Nanobody substitutions against ribosomal protein uS2c

The surface this nanobody covers is largely helical, mixing hydrophobic side chains with charged and polar ones. It belongs to the small ribosomal subunit protein uS2c (rps2) of Bigelowiella natans.

Target sequence: MNFELKNFNTIRINKNQTILIKTTNLENSSKEDTYQFILKMLKAGVHFGHKIKKWNPKMSPFIYQKLQGIHIIDIIQSYTYLKKACKLVYSKSLTDNYNTFLFVGTKKQSPIPNSIFYHASRCNSFYINNKWLSGMLTNWENTTRSINTLKYLKVYQKTNMFSKLSMKTHSIIDKKKNRLEKYFGGIQNMTSLPSTVILVGQHNEITASKECRKLGINNITILDTDCNPEFVDLFIPANDDSSSSLNLILGELQVAINIGRQKFCENLKTWKNSSSILKQI

Starting nanobody: EVQLVESGGGLVQPGGSLRLSCAASGSIFSDYYMAWYRQAPGKGRELVAGIYSDDSTSYADSVKGRFTISRDNAKNTLYLQMNSLRPEDTAVYYCATEDYVWLTGYSDFDYWGQGTLVTVSS

Modelled complex:
Amino acid sequence: MNFELKNFNTIRINKNQTILIKTTNLENSSKEDTYQFILKMLKAGVHFGHKIKKWNPKMSPFIYQKLQGIHIIDIIQSYTYLKKACKLVYSKSLTDNYNTFLFVGTKKQSPIPNSIFYHASRCNSFYINNKWLSGMLTNWENTTRSINTLKYLKVYQKTNMFSKLSMKTHSIIDKKKNRLEKYFGGIQNMTSLPSTVILVGQHNEITASKECRKLGINNITILDTDCNPEFVDLFIPANDDSSSSLNLILGELQVAINIGRQKFCENLKTWKNSSSILKQI
Amino acid sequence: EVQLVESGGGLVQPGGSLRLSCAASGSIFSDYYMAWYRQAPGKGRELVAGIYSDDSTSYADSVKGRFTISRDNAKNTLYLQMNSLRPEDTAVYYCATEDYVWLTGYSDFDYWGQGTLVTVSS
């Protein structure tokens, strides 16, 4: 990270906590907006890591301090990496409506599955929020067959032929469809492998991470203090346990994706209508 | 402010090769999406190739396998290697980028170079 420590200001978060915020390396035209966003990140608890003893030493460069038995993540680095991630997903959305995003997070009894569903749905993206089945990406042919079976059963259940089946057959088909919906519902409209995977909860999603690596699919991962940054192409050092932290981070990615898609559509209209002459001015 | 300057265009025979360069100046060009566009006489501007900040690439179907986009981040220079050129590749080629303004969510400007002419004729 290229930040100079001597240009930091301090912000008091609570009675016994102070976080150094670097204000001179922020964008000049939006210094106040940047400062307010970092305060929003602090209020959301983005900087609260896990207990000290659970940490991965390779996360050391991203830890600001130890406080009350937990690691505090360097919020300036969280901001910088989130900014990079947002720029990347924006640019991928900007140039091709077919760049696909897959949001992955399945940790039970956490805010992750609900946050993944909420944000992926709001940017026309795909998601896996129940369980990652081994081979979902590396065995894409088999995954496609499961998706097609799900689509077929959804249509078949609405036919008169289905209504005439025995109660036993009804139950068997309904159970199969519900199982497929549970695992594949979030990707049923995904016609090819995703271009980018957004992953939350590295430990729960190690199989997904390995499949992305094997296939050369870049992933963006939210890394808490107990995670390994060496397995990830682009990461955001941040709290992955808090609903407010996750919703802030995934929300910014959602917005960047939507804006890029909107700009792509505007560019298509401009060039088809010959208004490209006006763009040059 | 970002300034883009293309070079490397010229006259070439069918089947020949050219390498286009786009020198970027200004402080904001690292980590951005960069692309080559072209505009043939009497036609609209079309995307030829793009390279993302993670170095992944995209190509128009008409140029796949013949053209290669690359960049040198140390020199802030974008390249387009054009092989097996055809007469239909004749166009003015433009280097372009979009600047995503973090927190506001909009790019206020498209940045384009002046263009470099590529003519493929026998």
């Amino acid at each position: 990270m290229n930040f100079e420590l001597k240009n930091f200001n301090t912000i008091r978060i609570n009675k016994n906590q102070t976080i150094l915020i670097k204000t001179t390396n922020l964008e000049n035209s939006s210094k106040e907006d940047t400062y307010q966003f970092i305060l929003k990140m602090l209020k959301a608890g983005v900087h609260f890591g896990h207990k000290i003893k659970k940490w991965n030493p390779k996360m050391s460069p991203f830890i600001y301090q130890k406080l009350q038995g937990i690691h505090i993540i360097d919020i300036i680095q969280s901001y910088t990496y989130l900014k990079k991630a947002c720029k990347l997903v924006y640019s991928k959305s900007l140039t091709d409506n077919y760049n696909t995003f897959l949001f992955v997070g399945t940790k039970k009894q956490s805010p992750i599955p609900n946050s993944i569903f909420y944000h992926a749905s709001r940017c026309n993206s795909f998601y896996i929020n129940n369980k990652w089945l081994s081979g979902m990406l590396t065995n894409w042919e088999n995954t496609t067959r499961s998706i097609n079976t799900l689509k077929y059963l959804k249509v078949y259940q609405k036919t008169n032929m289905f209504s005439k089946l025995s109660m036993k057959t009804h139950s068997i088909i309904d159970k199969k469809k519900n199982r497929l919906e549970k695992y594949f519902g979030g990707i049923q409209n995904m016609t090819s492998l995703p271009s980018t995977v957004i992953l939350v909860g590295q430990h729960n999603e190690i199989t997904a991470s390995k499949e992305c690596r094997k296939l050369g699919i870049n992933n963006i991962t939210i890394l808490d203090t107990d995670c390994n940054p060496e397995f990830v192409d682009l990461f955001i050092p941040a709290n992955d346990d808090s609903s407010s932290s996750l919703n802030l981070i995934l929300g910014e990615l959602q917005v960047a994706i939507n804006i890029g898609r909107q700009k792509f559509c505007e560019n298509l209209k401009t060039w088809k209508n010959s208004s490209s002459i006006l763009k040059q001015i | 402010e970002v300034q883009l300057v293309e070079s490397g265009g010229g006259l070439v025979q069918p089947g020949g090769s050219l390498r286009l360069s786009c020198a970027a100046s200004g402080s904001i060009f690292s980590d951005y999406y960069m692309a080559w566009y072209r505009q043939a006489p009497g036609k609209g501007r079309e995307l030829v190739a793009g390279i993302y900040s993670d170095d992944s690439t995209s190509y128009a179907d008409s140029v796949k396998g013949r053209f290669t986009i690359s960049r040198d981040n140390a020199k802030n220079t974008l390249y387009l290697q054009m092989n097996s050129l055809r007469p239909e590749d004749t166009a003015v080629y433009y280097c372009a980028t979009e600047d995503y303004v973090w927190l506001t969510g909009y790019s206020d400007f498209d940045y384009w170079g002046q263009g470099t002419l590529v003519t493929v004729s026998s």

All structures and changes in binding here come from computation, not experiment. Each variant is made from and compared with the baseline, the best design so far. Substitutions are always in the binder, and numbering runs sequentially along each chain, not by an antibody scheme.

1. Q: The starting nanobody has no reliable placement, so its contacts are unknown. What do D99Y, V101D and W102F in CDR3 do to complex formation? A: It is predicted to be disfavoured. The variant is also unplaced, leaving no contacts to explain why.

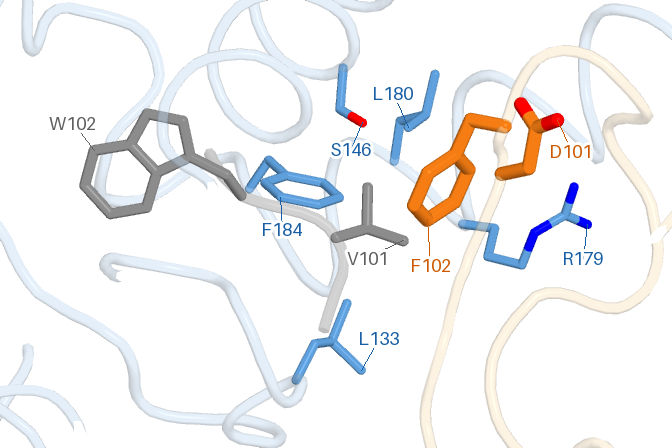
W102F and V101D near target L133, R179 and F184, with the old binder overlaid on the new pose, old side chains gray, new ones orange and target residues blue. In every panel, a dashed line is a polar contact in that particular model; the text follows the consensus of the predictions, so the two can differ.

2. Q: Does the start lose affinity with S53N in CDR2 and E98D in CDR3? A: Yes, predicted affinity falls. The pose stays uncertain, and neither substitution can be singled out.

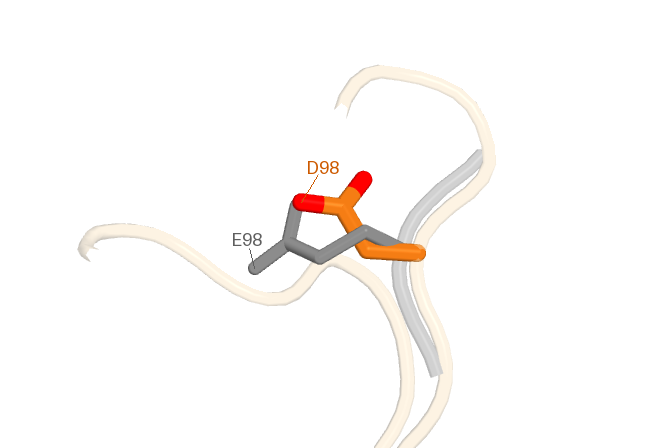
E98D, with the old binder overlaid on the new pose.

3. Q: Is binding worse or better with Y100W and G105V, which enlarge CDR3 residues whose partners are unknown? A: Worse, by prediction. No dependable pose emerges to suggest a cause, and the start remains the baseline.

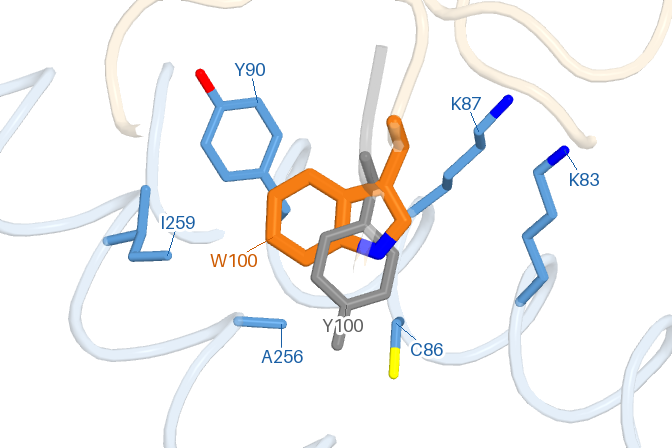
Y100W overlaid on the new pose, near target K87, Y90 and I259.

4. Q: How do I28T in CDR1, S58H in CDR2 and Y106H in CDR3 affect complex formation by the unplaced nanobody? A: It is predicted to be strongly favoured, and all three enter the baseline. A credible pose appears, with binder H58 resting against target T95, while binder T28 and H106 lack stable contacts. H58 may help seat CDR2, but the credit cannot be divided.

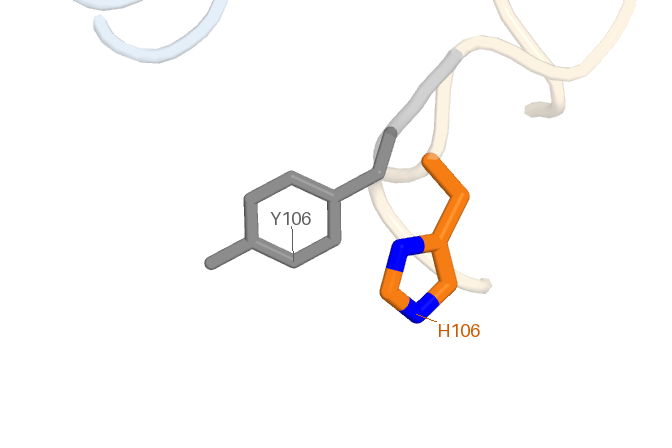
Y106H, with no target residue near enough to draw.

5. Q: Binder Y52 in CDR2 lies against target S91 and K92 and hydrogen-bonds to target T95 and N99. Does the Y52Q variant lose affinity? A: Yes, the predicted loss is large, and the pose becomes unreliable. Glutamine can hydrogen-bond but probably cannot replace the ring's broad packing surface. Y52 stays.

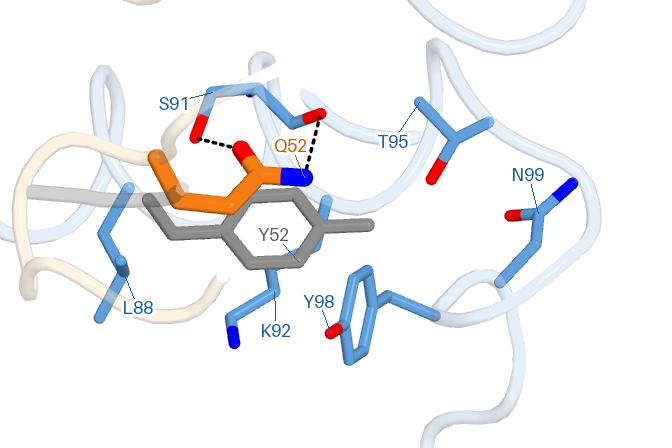
Y52Q beside target S91, K92, T95 and N99.

6. Q: Binder E98 hydrogen-bonds to target Y90 and touches target L94, while binder V101 has no consistent partner. Is binding worse or better with E98D and V101E? A: Much worse in the model, with no trustworthy pose. Shorter reach at 98 or added charge at 101 could contribute.

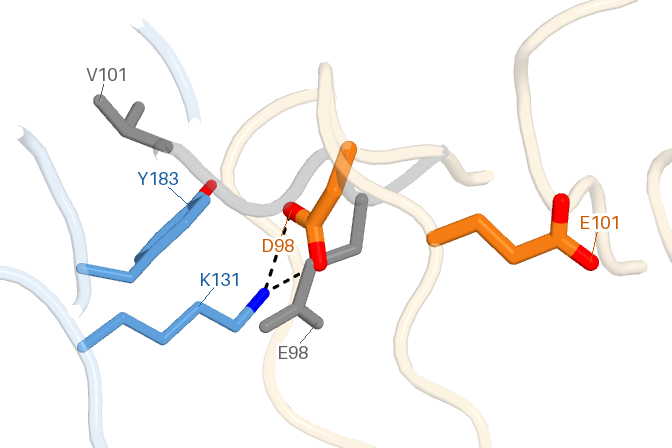
E98D and V101E overlaid on the new pose, with target K131 and Y183.

7. Q: Binder S27 in CDR1 makes no lasting contact, and binder E98 meets target Y90 and L94. What do S27F and E98D do to complex formation? A: It is predicted to be strongly disfavoured, and the placement is again lost. The recurring E98D is a suspect, but it has not been isolated on this baseline.

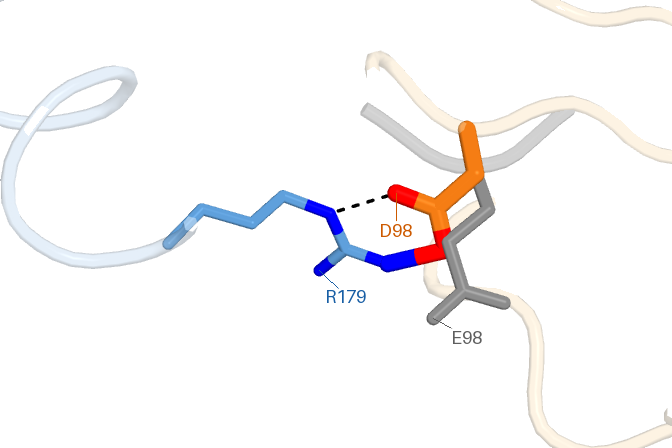
E98D overlaid on the new pose, with target R179.

8. Q: Binder D108 in CDR3 has no stable partner. Does the D108Y variant lose affinity? A: No, it gains predicted affinity and becomes the baseline. Y108 packs against target Y90, I259 and K263 and hydrogen-bonds to target E266. The pose shifts, bringing binder H106 onto target V255 and I259 and bonding the binder Y100 backbone to target K87. The ring probably covers nonpolar surface that aspartate could not, while its hydroxyl suits the nearby acid.

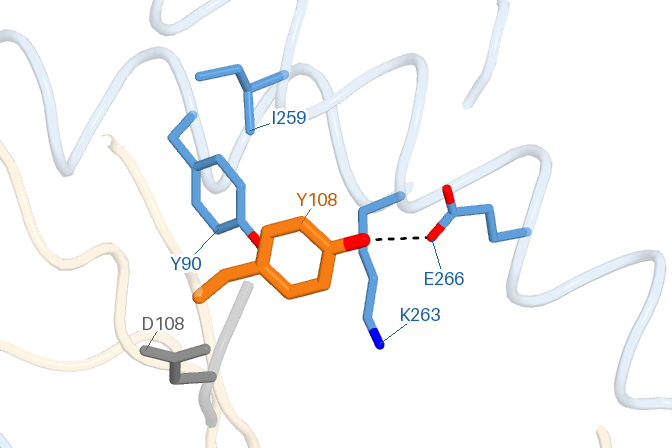
D108Y among target Y90, I259, K263 and E266.

9. Q: Binder E98 still contacts target Y90 and L94. Is binding worse or better with E98D alone? A: Neither; predicted binding is about the same, and E98 stays. D98 keeps the hydrogen bond and packs against both residues. A shift adds framework contacts but breaks the salt bridge from binder D54 to target K92. Either acid apparently serves in this setting.

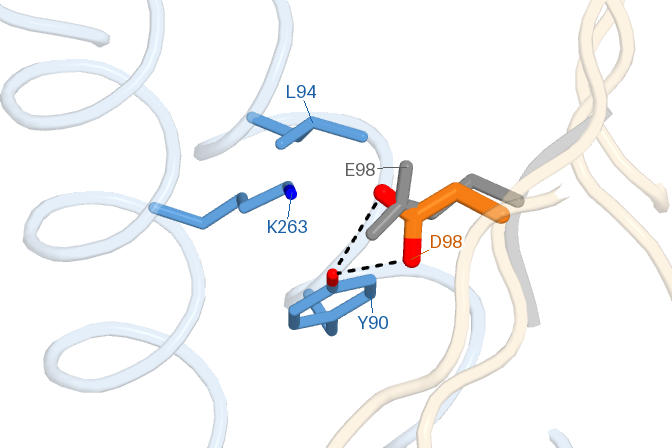
E98D beside target Y90, L94 and K263.

10. Q: Binder S27 lacks a steady partner, binder S53 grazes target L88, and binder E98 meets target Y90 and L94. How do S27F, S53N and E98D affect complex formation? A: It is predicted to be essentially unaffected, so the baseline holds. N53 packs against target L88 and hydrogen-bonds to target S91, D98 keeps the same partners, and F27 finds none. The previously damaging pair is now tolerated, perhaps because binder Y108 or N53 steadies the pose.

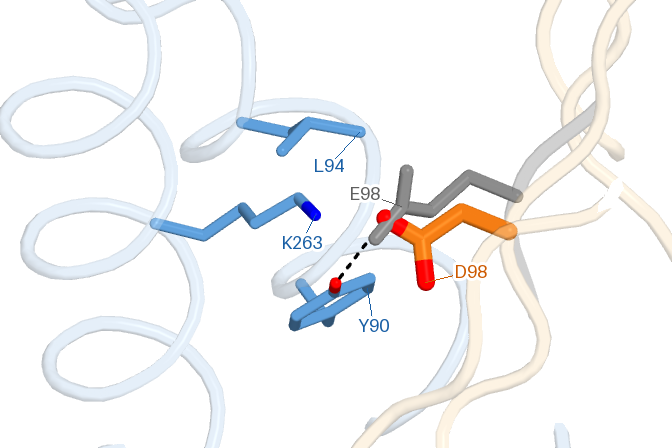
E98D with target Y90, L94 and K263.

11. Q: Binder T97 in CDR3 has no persistent contact, while its neighbour E98 engages target Y90 and L94. Does the variant with T97R and E98D lose affinity? A: No, computed affinity rises, and both are carried forward. D98 holds the same partners in a shifted pose, while R97 finds no steady one. Since E98D alone is neutral, arginine probably matters, by itself or with aspartate, but the contacts do not show how.

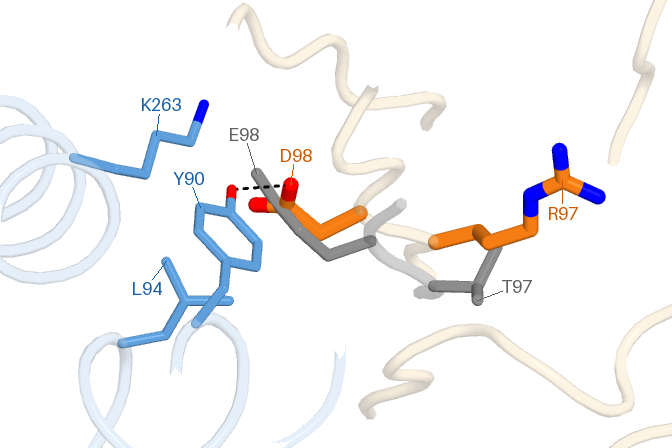
T97R and E98D near target Y90, L94 and K263.

12. Q: Binder S53 only brushes target K87, L88 and S91. Is binding worse or better with S53E? A: Neither; modelled binding is much the same, and serine stays. E53 leans on target K87 and hydrogen-bonds to target S91. As the pose moves, neighbouring CDR2 residues lose polar bonds to target K92 and T95, which may cancel the gains.

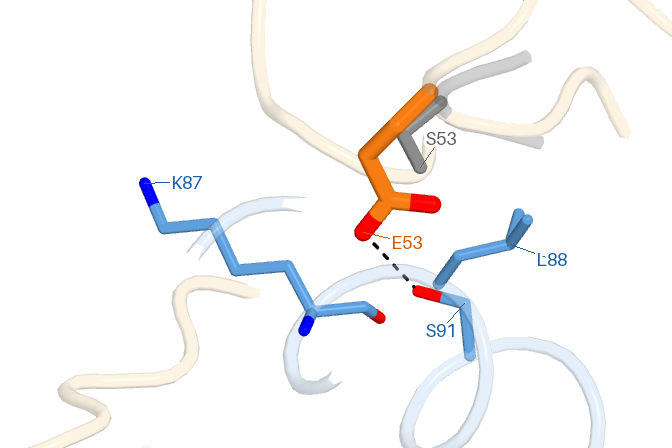
S53E beside target K87, L88 and S91.

13. Q: Binder F109 in CDR3 does not consistently touch the target. What does F109T do to complex formation? A: It is predicted to be about unchanged, and the substitution is not kept. T109 also lacks a partner, and contacts elsewhere reshuffle, so the ring seems dispensable to the interface.

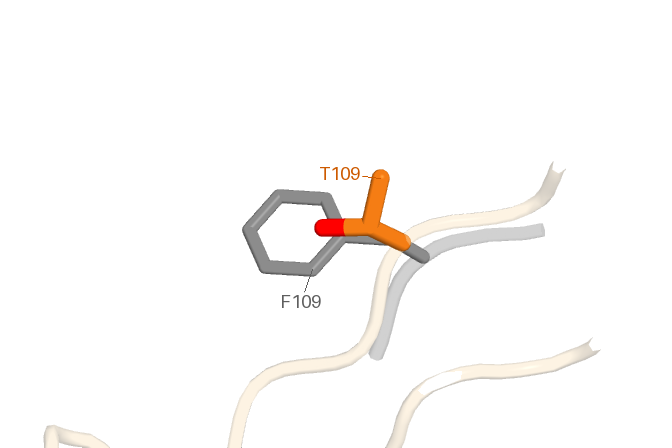
F109T, with no target residue near enough to draw.

14. Q: Binder Y52 now packs against target S91 and K92 and hydrogen-bonds to target T95. Does Y52Q cost this baseline affinity? A: Yes, affinity is predicted to fall, so tyrosine remains. Q52 only hydrogen-bonds to target S91, and in the shifted pose binder D54 loses target L88 and K92. Again, the ring appears to support CDR2.

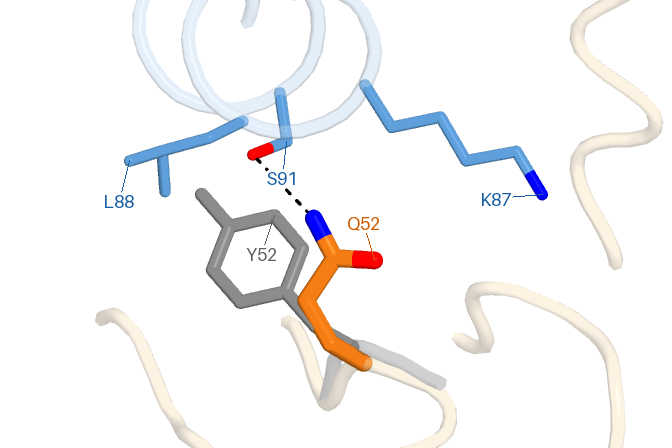
Y52Q overlaid on the new pose, near target K87, L88 and S91.

15. Q: Neither S107 nor F109 in the binder's CDR3 has a regular partner. Is binding worse or better with S107R and F109T? A: Neither; expected binding is about level, and the baseline stands. Both new side chains remain unengaged. A pose shift gives binder D61 a salt bridge to target K279 but separates binder R45 from target W271, possibly an even trade.

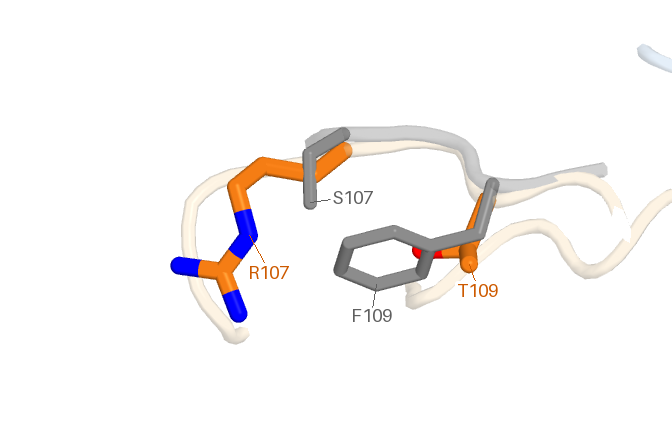
S107R and F109T, with no target residue near enough to draw.

16. Q: Binder G50 in CDR2 has no stable contact, and binder T104 in CDR3 hydrogen-bonds to target D33. How do G50A and T104K affect complex formation? A: It is predicted to be favoured, and both are kept. A50 just grazes target T95, and K104 only skims target D33. Binder L47 and D110 gain packing against target T95 and K263 respectively, though the binder D54 salt bridge is lost. The benefit may be indirect, and neither substitution can claim it alone.

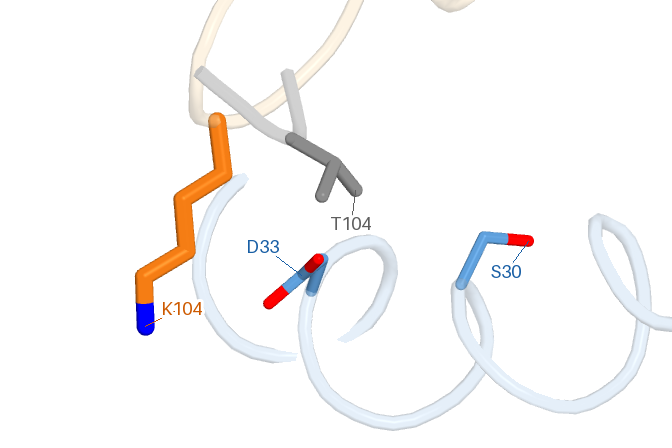
T104K near target S30 and D33.

The best design overall: EVQLVESGGGLVQPGGSLRLSCAASGSTFSDYYMAWYRQAPGKGRELVAAIYSDDSTHYADSVKGRFTISRDNAKNTLYLQMNSLRPEDTAVYYCARDDYVWLKGHSYFDYWGQGTLVTVSS

It carries I28T, G50A, S58H, T97R, E98D, T104K, Y106H and D108Y. It is predicted to bind far better than the start, with moderate confidence in the modelled interface.

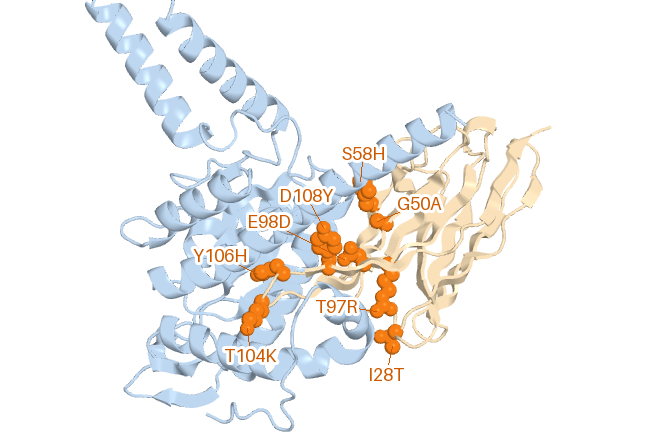
The final complex, with the target pale blue, the binder pale orange and side chains that differ from the start as orange spheres.

The predictions favour aromatic side chains that lie against this target's helices and also offer a hydrogen bond. The clearest cases are binder Y52, over target S91, K92 and T95, and binder Y108, over target Y90, I259 and K263 with a bond to target E266. In the final model, binder Y100, W102 and L103 cover a patch including target F37, Y79 and C86, and binder H106 bonds to target E252. Binder Y33 and H58 meet target T95, and framework Y37, R45 and W112 pack against target W271. None of these supporting positions is tested alone.

At binder 98, either acid can bond to target Y90 once binder Y108 is present, and aspartate paired with binder R97 is favoured. The predictions argue against trading the ring at 52 for glutamine, and they offer little reward for the substitutions tried at binder 53, 107 and 109, where contacts gained in one place come with losses in another.